A lone tyrosine stands among the mostly polar side chains along one helix of this binding site, with arginines nearby and a small hydrophobic patch farther along. The target is an HTH marR-type domain-containing protein from Haladaptatus, possibly just one domain of it, and the binder is an 88-residue minibinder.

Target sequence: MLPRNSNRTVSLTDVDKEILEILRSGRATQSYIVDETGRSRQYVHNRLGILTAAGYLENIHTKTALYELVGDPLANEENGG

Starting binder: DVRKYIEFVKFMLRFFVRTMREAAREHPKSRKELEDIIRMLTNTYRSIMRALKSTSDSSEAQRYLNRFQEADLKANEEVDKILKRKKD

Every structure and effect described here comes from computation, with no laboratory measurement behind it.

The binder lays its helices 1 and 3 against the target's helix around Tyr43 and the loops near Val10 and Arg39. Each candidate carries one or two substitutions and is compared with the template, the best design so far. Substituted residues always belong to the binder, and the partners they touch belong to the target.

We begin with Lys4Ala and Phe15Ile in helix 1. Lys4 only grazes Thr9, while Phe15 rests against His45, Asn46 and Gly49. Under this variant, interaction with the target is predicted to be strongly disfavoured. No reliable bound arrangement emerges. Losing the ring is the likelier cause, given its broader contact, but the pair cannot establish that.

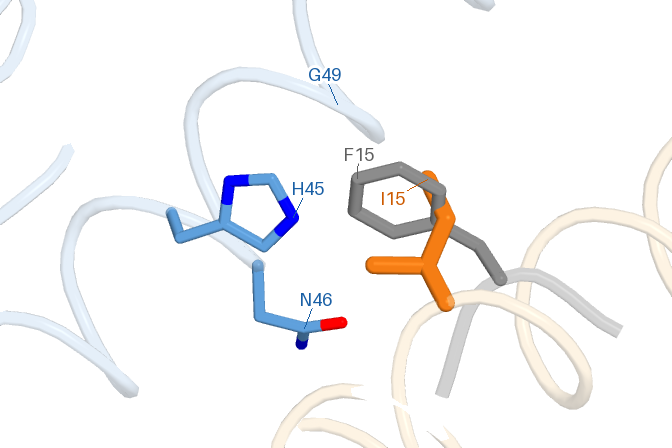
Phe15Ile beside target His45, Asn46 and Gly49, with the old side chain gray, the new one orange and target residues blue. Dashes in these pictures mark polar contacts in a single prediction; only those that persist from model to model count as bonds in the text.

Thr19Ser removes a methyl group from a helix 1 residue that leans on His45. The prediction is a likely better binder than the template. Ser19 hydrogen-bonds to Gln42 and Asn46, while binder Ala23 gains contact with Gln42 and binder Glu77 bonds to Tyr43. The smaller side chain probably lets its hydroxyl settle between the two target amides. This candidate becomes the template.

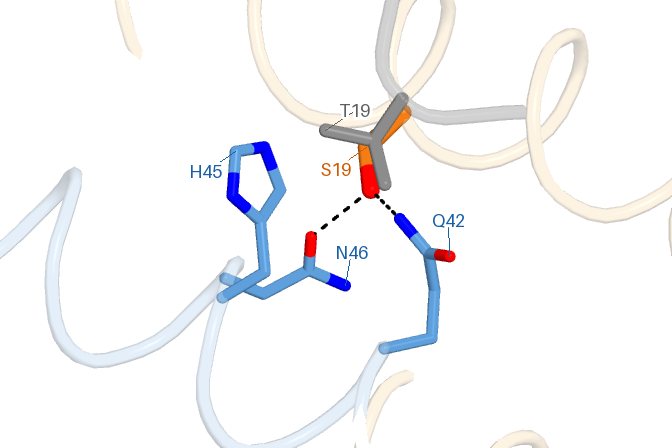
Thr19Ser with target Gln42, His45 and Asn46.

Next comes Phe15Ile alone, replacing the ring that covers His45, Asn46 and Gly49. The calculation flags a possible large loss of affinity. Ile15 still reaches Asn46 and Gly49 but misses His45, and binder Glu77 loses its salt bridge to Arg39. Glycine leaves a shallow hollow on a helix, which a flat ring probably covers better than a short, branched chain.

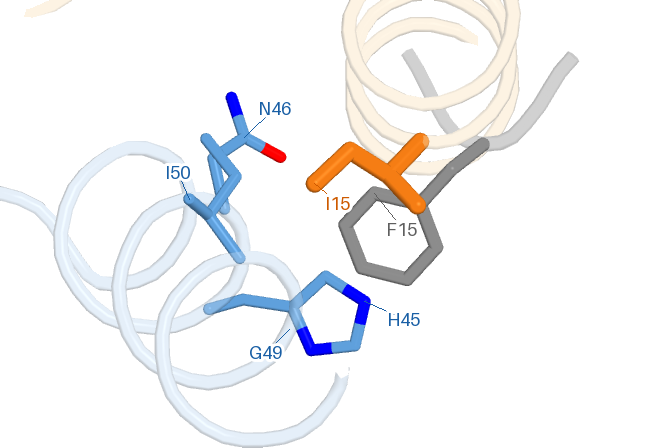
Phe15Ile with target His45, Asn46, Gly49 and Ile50.

Glu77Arg reverses the charge of the helix 3 residue that pairs with Arg39 and hydrogen-bonds to Tyr43. The modelled interaction is heavily disfavoured. Arg77 finds no lasting partner, and binder Asp80 also loses its salt bridge to Arg39. A positive charge here plausibly repels the target arginine and disrupts both pairings.

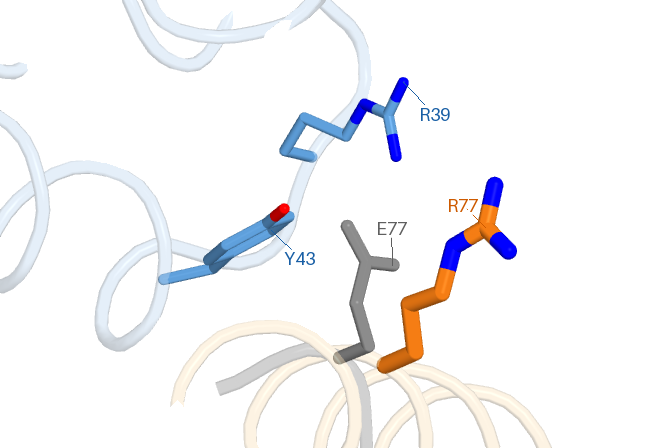
Glu77Arg with target Arg39 and Tyr43.

Ser19Ala comes with Lys84Asn. Ser19 bonds to Gln42 and Asn46, and Lys84, in helix 3, to the backbone of Gly38. This candidate is expected to bind far more poorly than the template. Asn84 keeps the backbone bond and adds contact with Ser40, whereas Ala19 merely brushes Gln42, His45 and Asn46. The missing hydroxyl is the natural suspect, though its effect is not isolated.

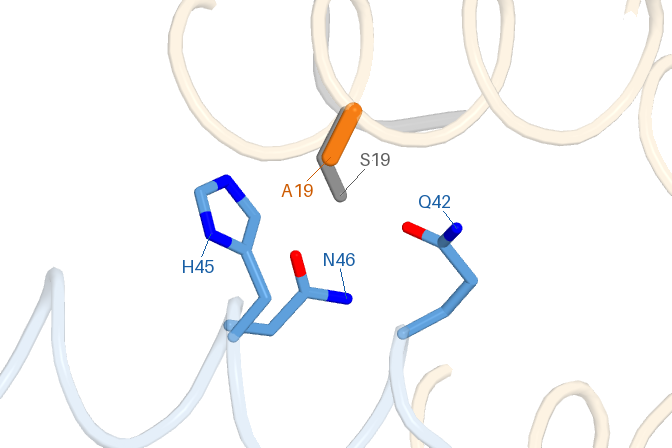
Ser19Ala with target Gln42, His45 and Asn46.

Val79Glu puts an acid where helix 3 packs against Gln42. The prediction warns of a possible steep drop in affinity. The complex has no dependable pose, so new contacts cannot be read. A longer, charged side chain may be hard to fit and costly to strip of water here.

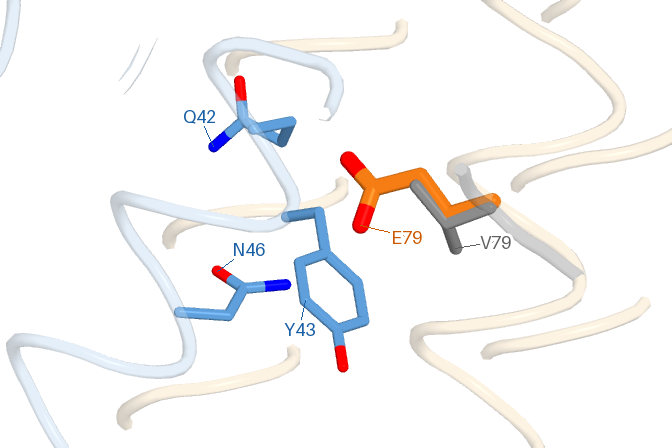
Val79Glu, overlaid on the template's pose, with target Gln42, Tyr43 and Asn46.

Leu73Phe and Glu77Gln alter neighbouring turns of helix 3, where Leu73 touches Thr13 and Arg47, and Glu77 holds Arg39 and Tyr43. Under this pair, predicted binding is strongly disfavoured. Phe73 lies against Tyr43 instead, Gln77 makes no stable contact, and the salt bridge from binder Asp80 disappears again. Losing the negative charge would fit the arginine result, but the bulkier ring may contribute too.

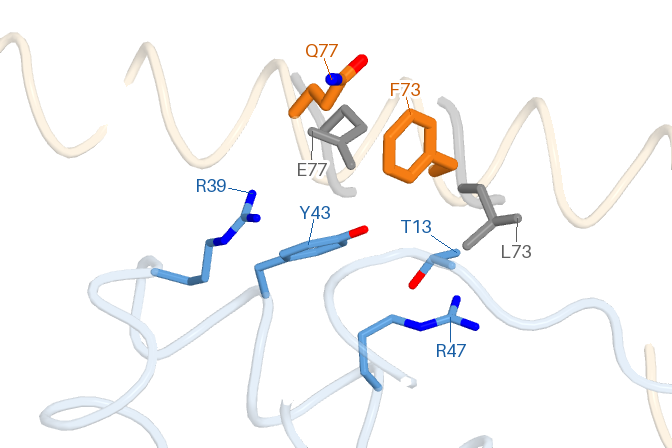
Leu73Phe and Glu77Gln with target Thr13, Arg39, Tyr43 and Arg47.

In helix 1, Phe8Leu is paired with Glu26Tyr. Phe8 spans Val10, Ala53 and Ala54, and Glu26 forms a salt bridge with Arg41. The computed result is likely a much poorer binder. Leu8 retains only Val10, Tyr26 has no regular partner, and the binder shifts on the target. Leucine may be too small to bridge the hydrophobic patch, although the lost salt bridge confounds that reading.

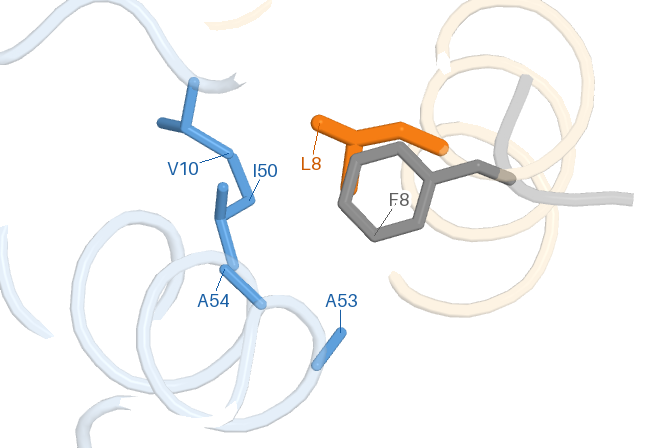
Phe8Leu with target Val10, Ile50, Ala53 and Ala54.

Phe11Leu and Glu77Gly change a helix 1 ring resting on Ala53 and the acid that engages Arg39 and Tyr43. Modelling flags a possible major affinity loss. No convincing complex forms. Glycine removes the charge and tends to loosen a helix, which could suffice, so we learn little about position 11.

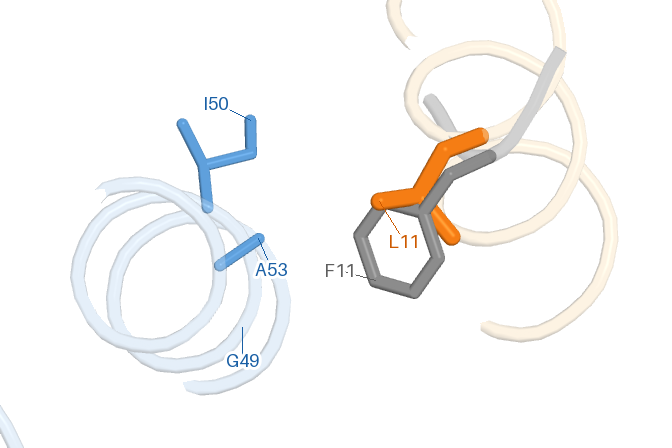
Phe11Leu with target Gly49, Ile50 and Ala53.

Ser19Asp and Lys84Glu place acids at the positions bonding to Gln42 and Asn46 and to the Gly38 backbone, respectively. Interaction is predicted to be greatly disfavoured, and the binder's placement becomes uncertain. Aspartate may be too large or too charged for the serine's niche, while glutamate cannot donate a hydrogen bond as lysine does. Either could be responsible.

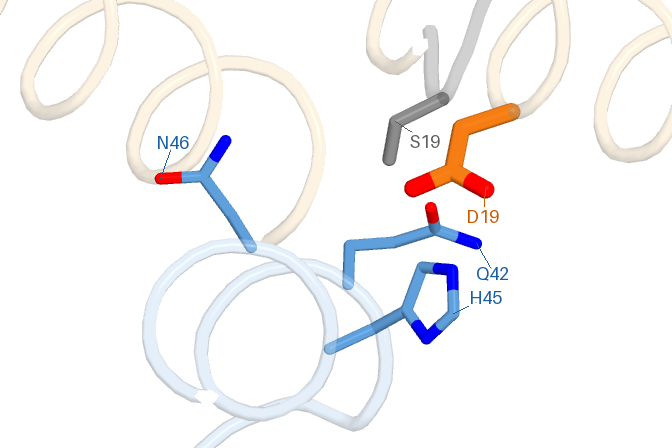
Ser19Asp with target Gln42, His45 and Asn46.

Phe15Gln accompanies Asp72Tyr, replacing the ring over His45, Asn46 and Gly49 and a helix 3 salt bridge to Arg47. We get a predicted binder far poorer than the template. Gln15 bonds to the His45 backbone and Tyr72 packs against Asn46 and Ile50, but binder Glu77 loses both its partners. The new contacts apparently do not make up for the lost packing and charge pairs.

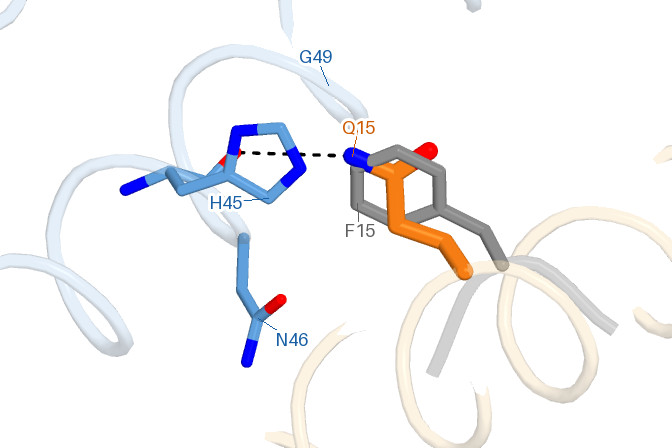
Phe15Gln with target His45, Asn46 and Gly49.

Tyr5Ile and Glu22Ser change two helix 1 residues with no persistent target contact in the template. The calculation flags a possible affinity gain. Neither new residue engages the target, and the salt bridge from binder Glu26 to Arg41 is lost, so the contacts do not explain the result. Both substitutions enter the template. Since that bridge appears dispensable, Phe8Leu becomes the stronger suspect in its earlier pairing with Glu26Tyr.

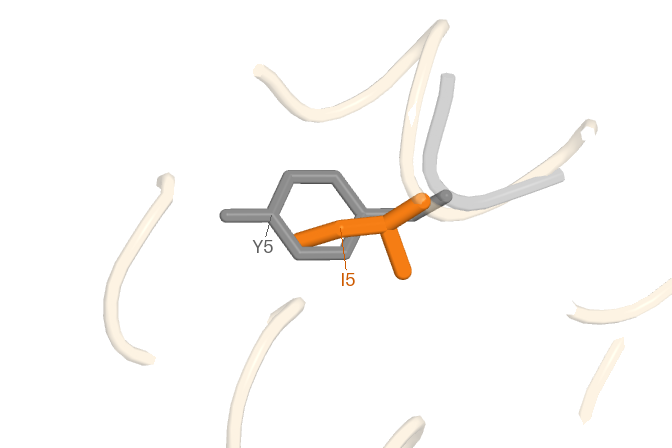
Tyr5Ile, with no target residue near enough to be drawn.

Phe8Met and Phe15Ile replace two rings, one on Val10, Ala53 and Ala54, the other on His45, Asn46 and Gly49. Under this variant, the computed interaction is sharply disfavoured. Met8 keeps the alanines but loses Val10, Ile15 misses His45, and binder Ser19 lets go of Gln42. Phe15Ile was already costly alone, so methionine's share is unknown.

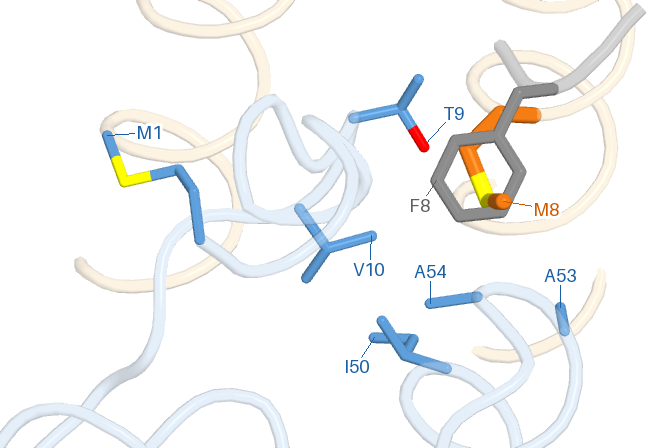
Phe8Met with target Val10, Ile50, Ala53, Ala54 and their neighbours.

Now Phe15Ile, at the ring over His45, Asn46 and Gly49, joins Gln69Glu. Gln69, in helix 3, touches Val10 and hydrogen-bonds to Ser11 and the backbones of Thr9 and Ser11. This is predicted to be a much weaker binder than the template. No trustworthy pose is found. Isoleucine at position 15 could account for that, leaving the glutamate unjudged.

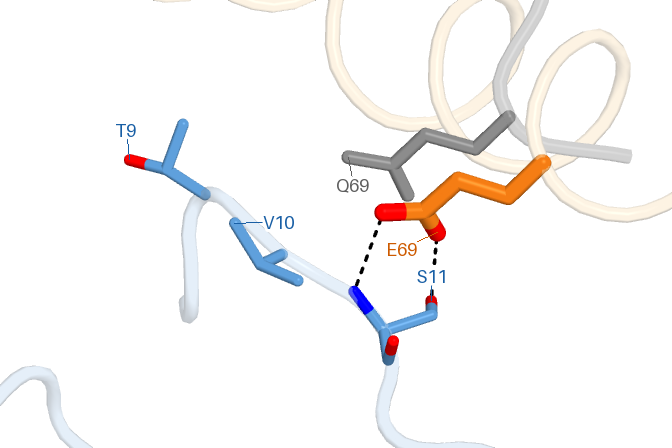
Gln69Glu with target Thr9, Val10 and Ser11.

Leu73Asp swaps the hydrophobic side chain against Thr13 and Arg47 for a short acid. The prediction signals a possible large affinity loss. Asp73 hydrogen-bonds to Tyr43 without pairing with Arg47, and binder Ser19 loses its bonds to Gln42 and Asn46. Arginine has a long hydrocarbon stem as well as a charge, and leucine's shape probably suits that surface better.

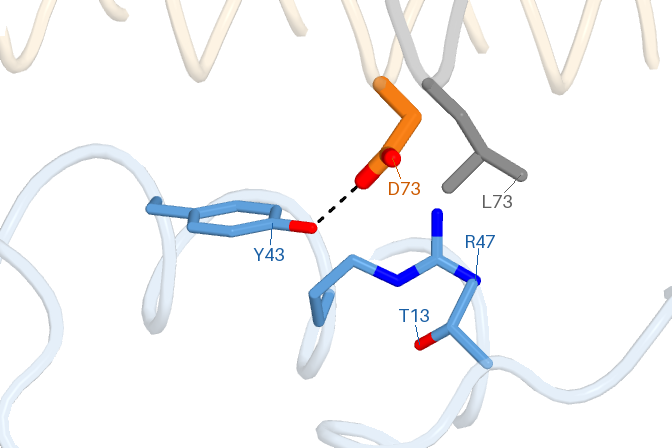
Leu73Asp with target Thr13, Tyr43 and Arg47.

Leu65Phe is combined with Gln69Glu in helix 3. Leu65 just skims Thr9, while Gln69 touches Val10 and bonds to Ser11 and the loop backbone. Under this variant, interaction is predicted to be favoured. Phe65 only brushes Thr9 and Val10. Glu69 gives up the Thr9 bond but packs against Val10 and Ser11, bonding to both the side chain and backbone of Ser11. A carboxylate may accept these hydrogen bonds especially well, though neither substitution can be credited alone. Both are carried forward.

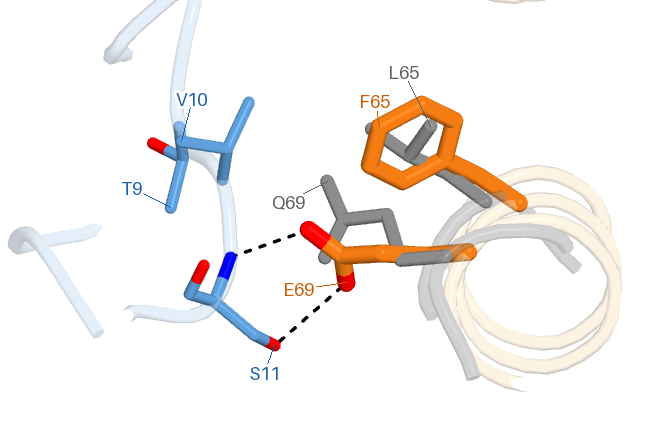
Gln69Glu and Leu65Phe with target Thr9, Val10 and Ser11.

This template is the best design overall, carrying Tyr5Ile, Thr19Ser, Glu22Ser, Leu65Phe and Gln69Glu. Its interface is modelled with confidence, and it is predicted to bind far better than the starting design.

Final binder: DVRKIIEFVKFMLRFFVRSMRSAAREHPKSRKELEDIIRMLTNTYRSIMRALKSTSDSSEAQRYFNRFEEADLKANEEVDKILKRKKD

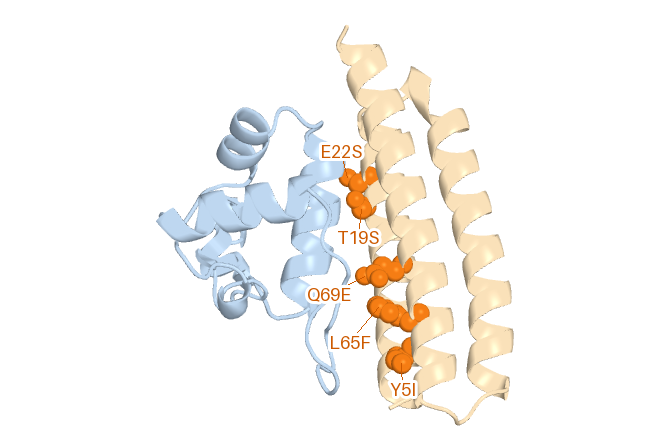
The final complex, with the target pale blue, the binder pale orange and side chains that differ from the start as orange spheres.

For this target, the predictions favour a helix 1 with phenylalanine at position 15 over Asn46 and Gly49, and a small hydroxyl, serine, at 19 between Gln42 and Asn46. They also support keeping the rings at 8 and 11 on the patch around Ala53, although these were changed only in pairs.

On helix 3, they favour leucine at 73 against Thr13 and Arg47, a compact hydrophobic residue at 79 against Gln42, and glutamate at 77 facing Arg39 and Tyr43. Binder Asn76 and Asp80 add hydrogen bonds and a salt bridge but were never varied. Glutamate at 69, facing Ser11, is favoured together with phenylalanine at 65. The predictions argue against giving up the ring at 15, reversing or removing the charge at 77, and placing acids at 73 or 79, even where a target arginine lies close by.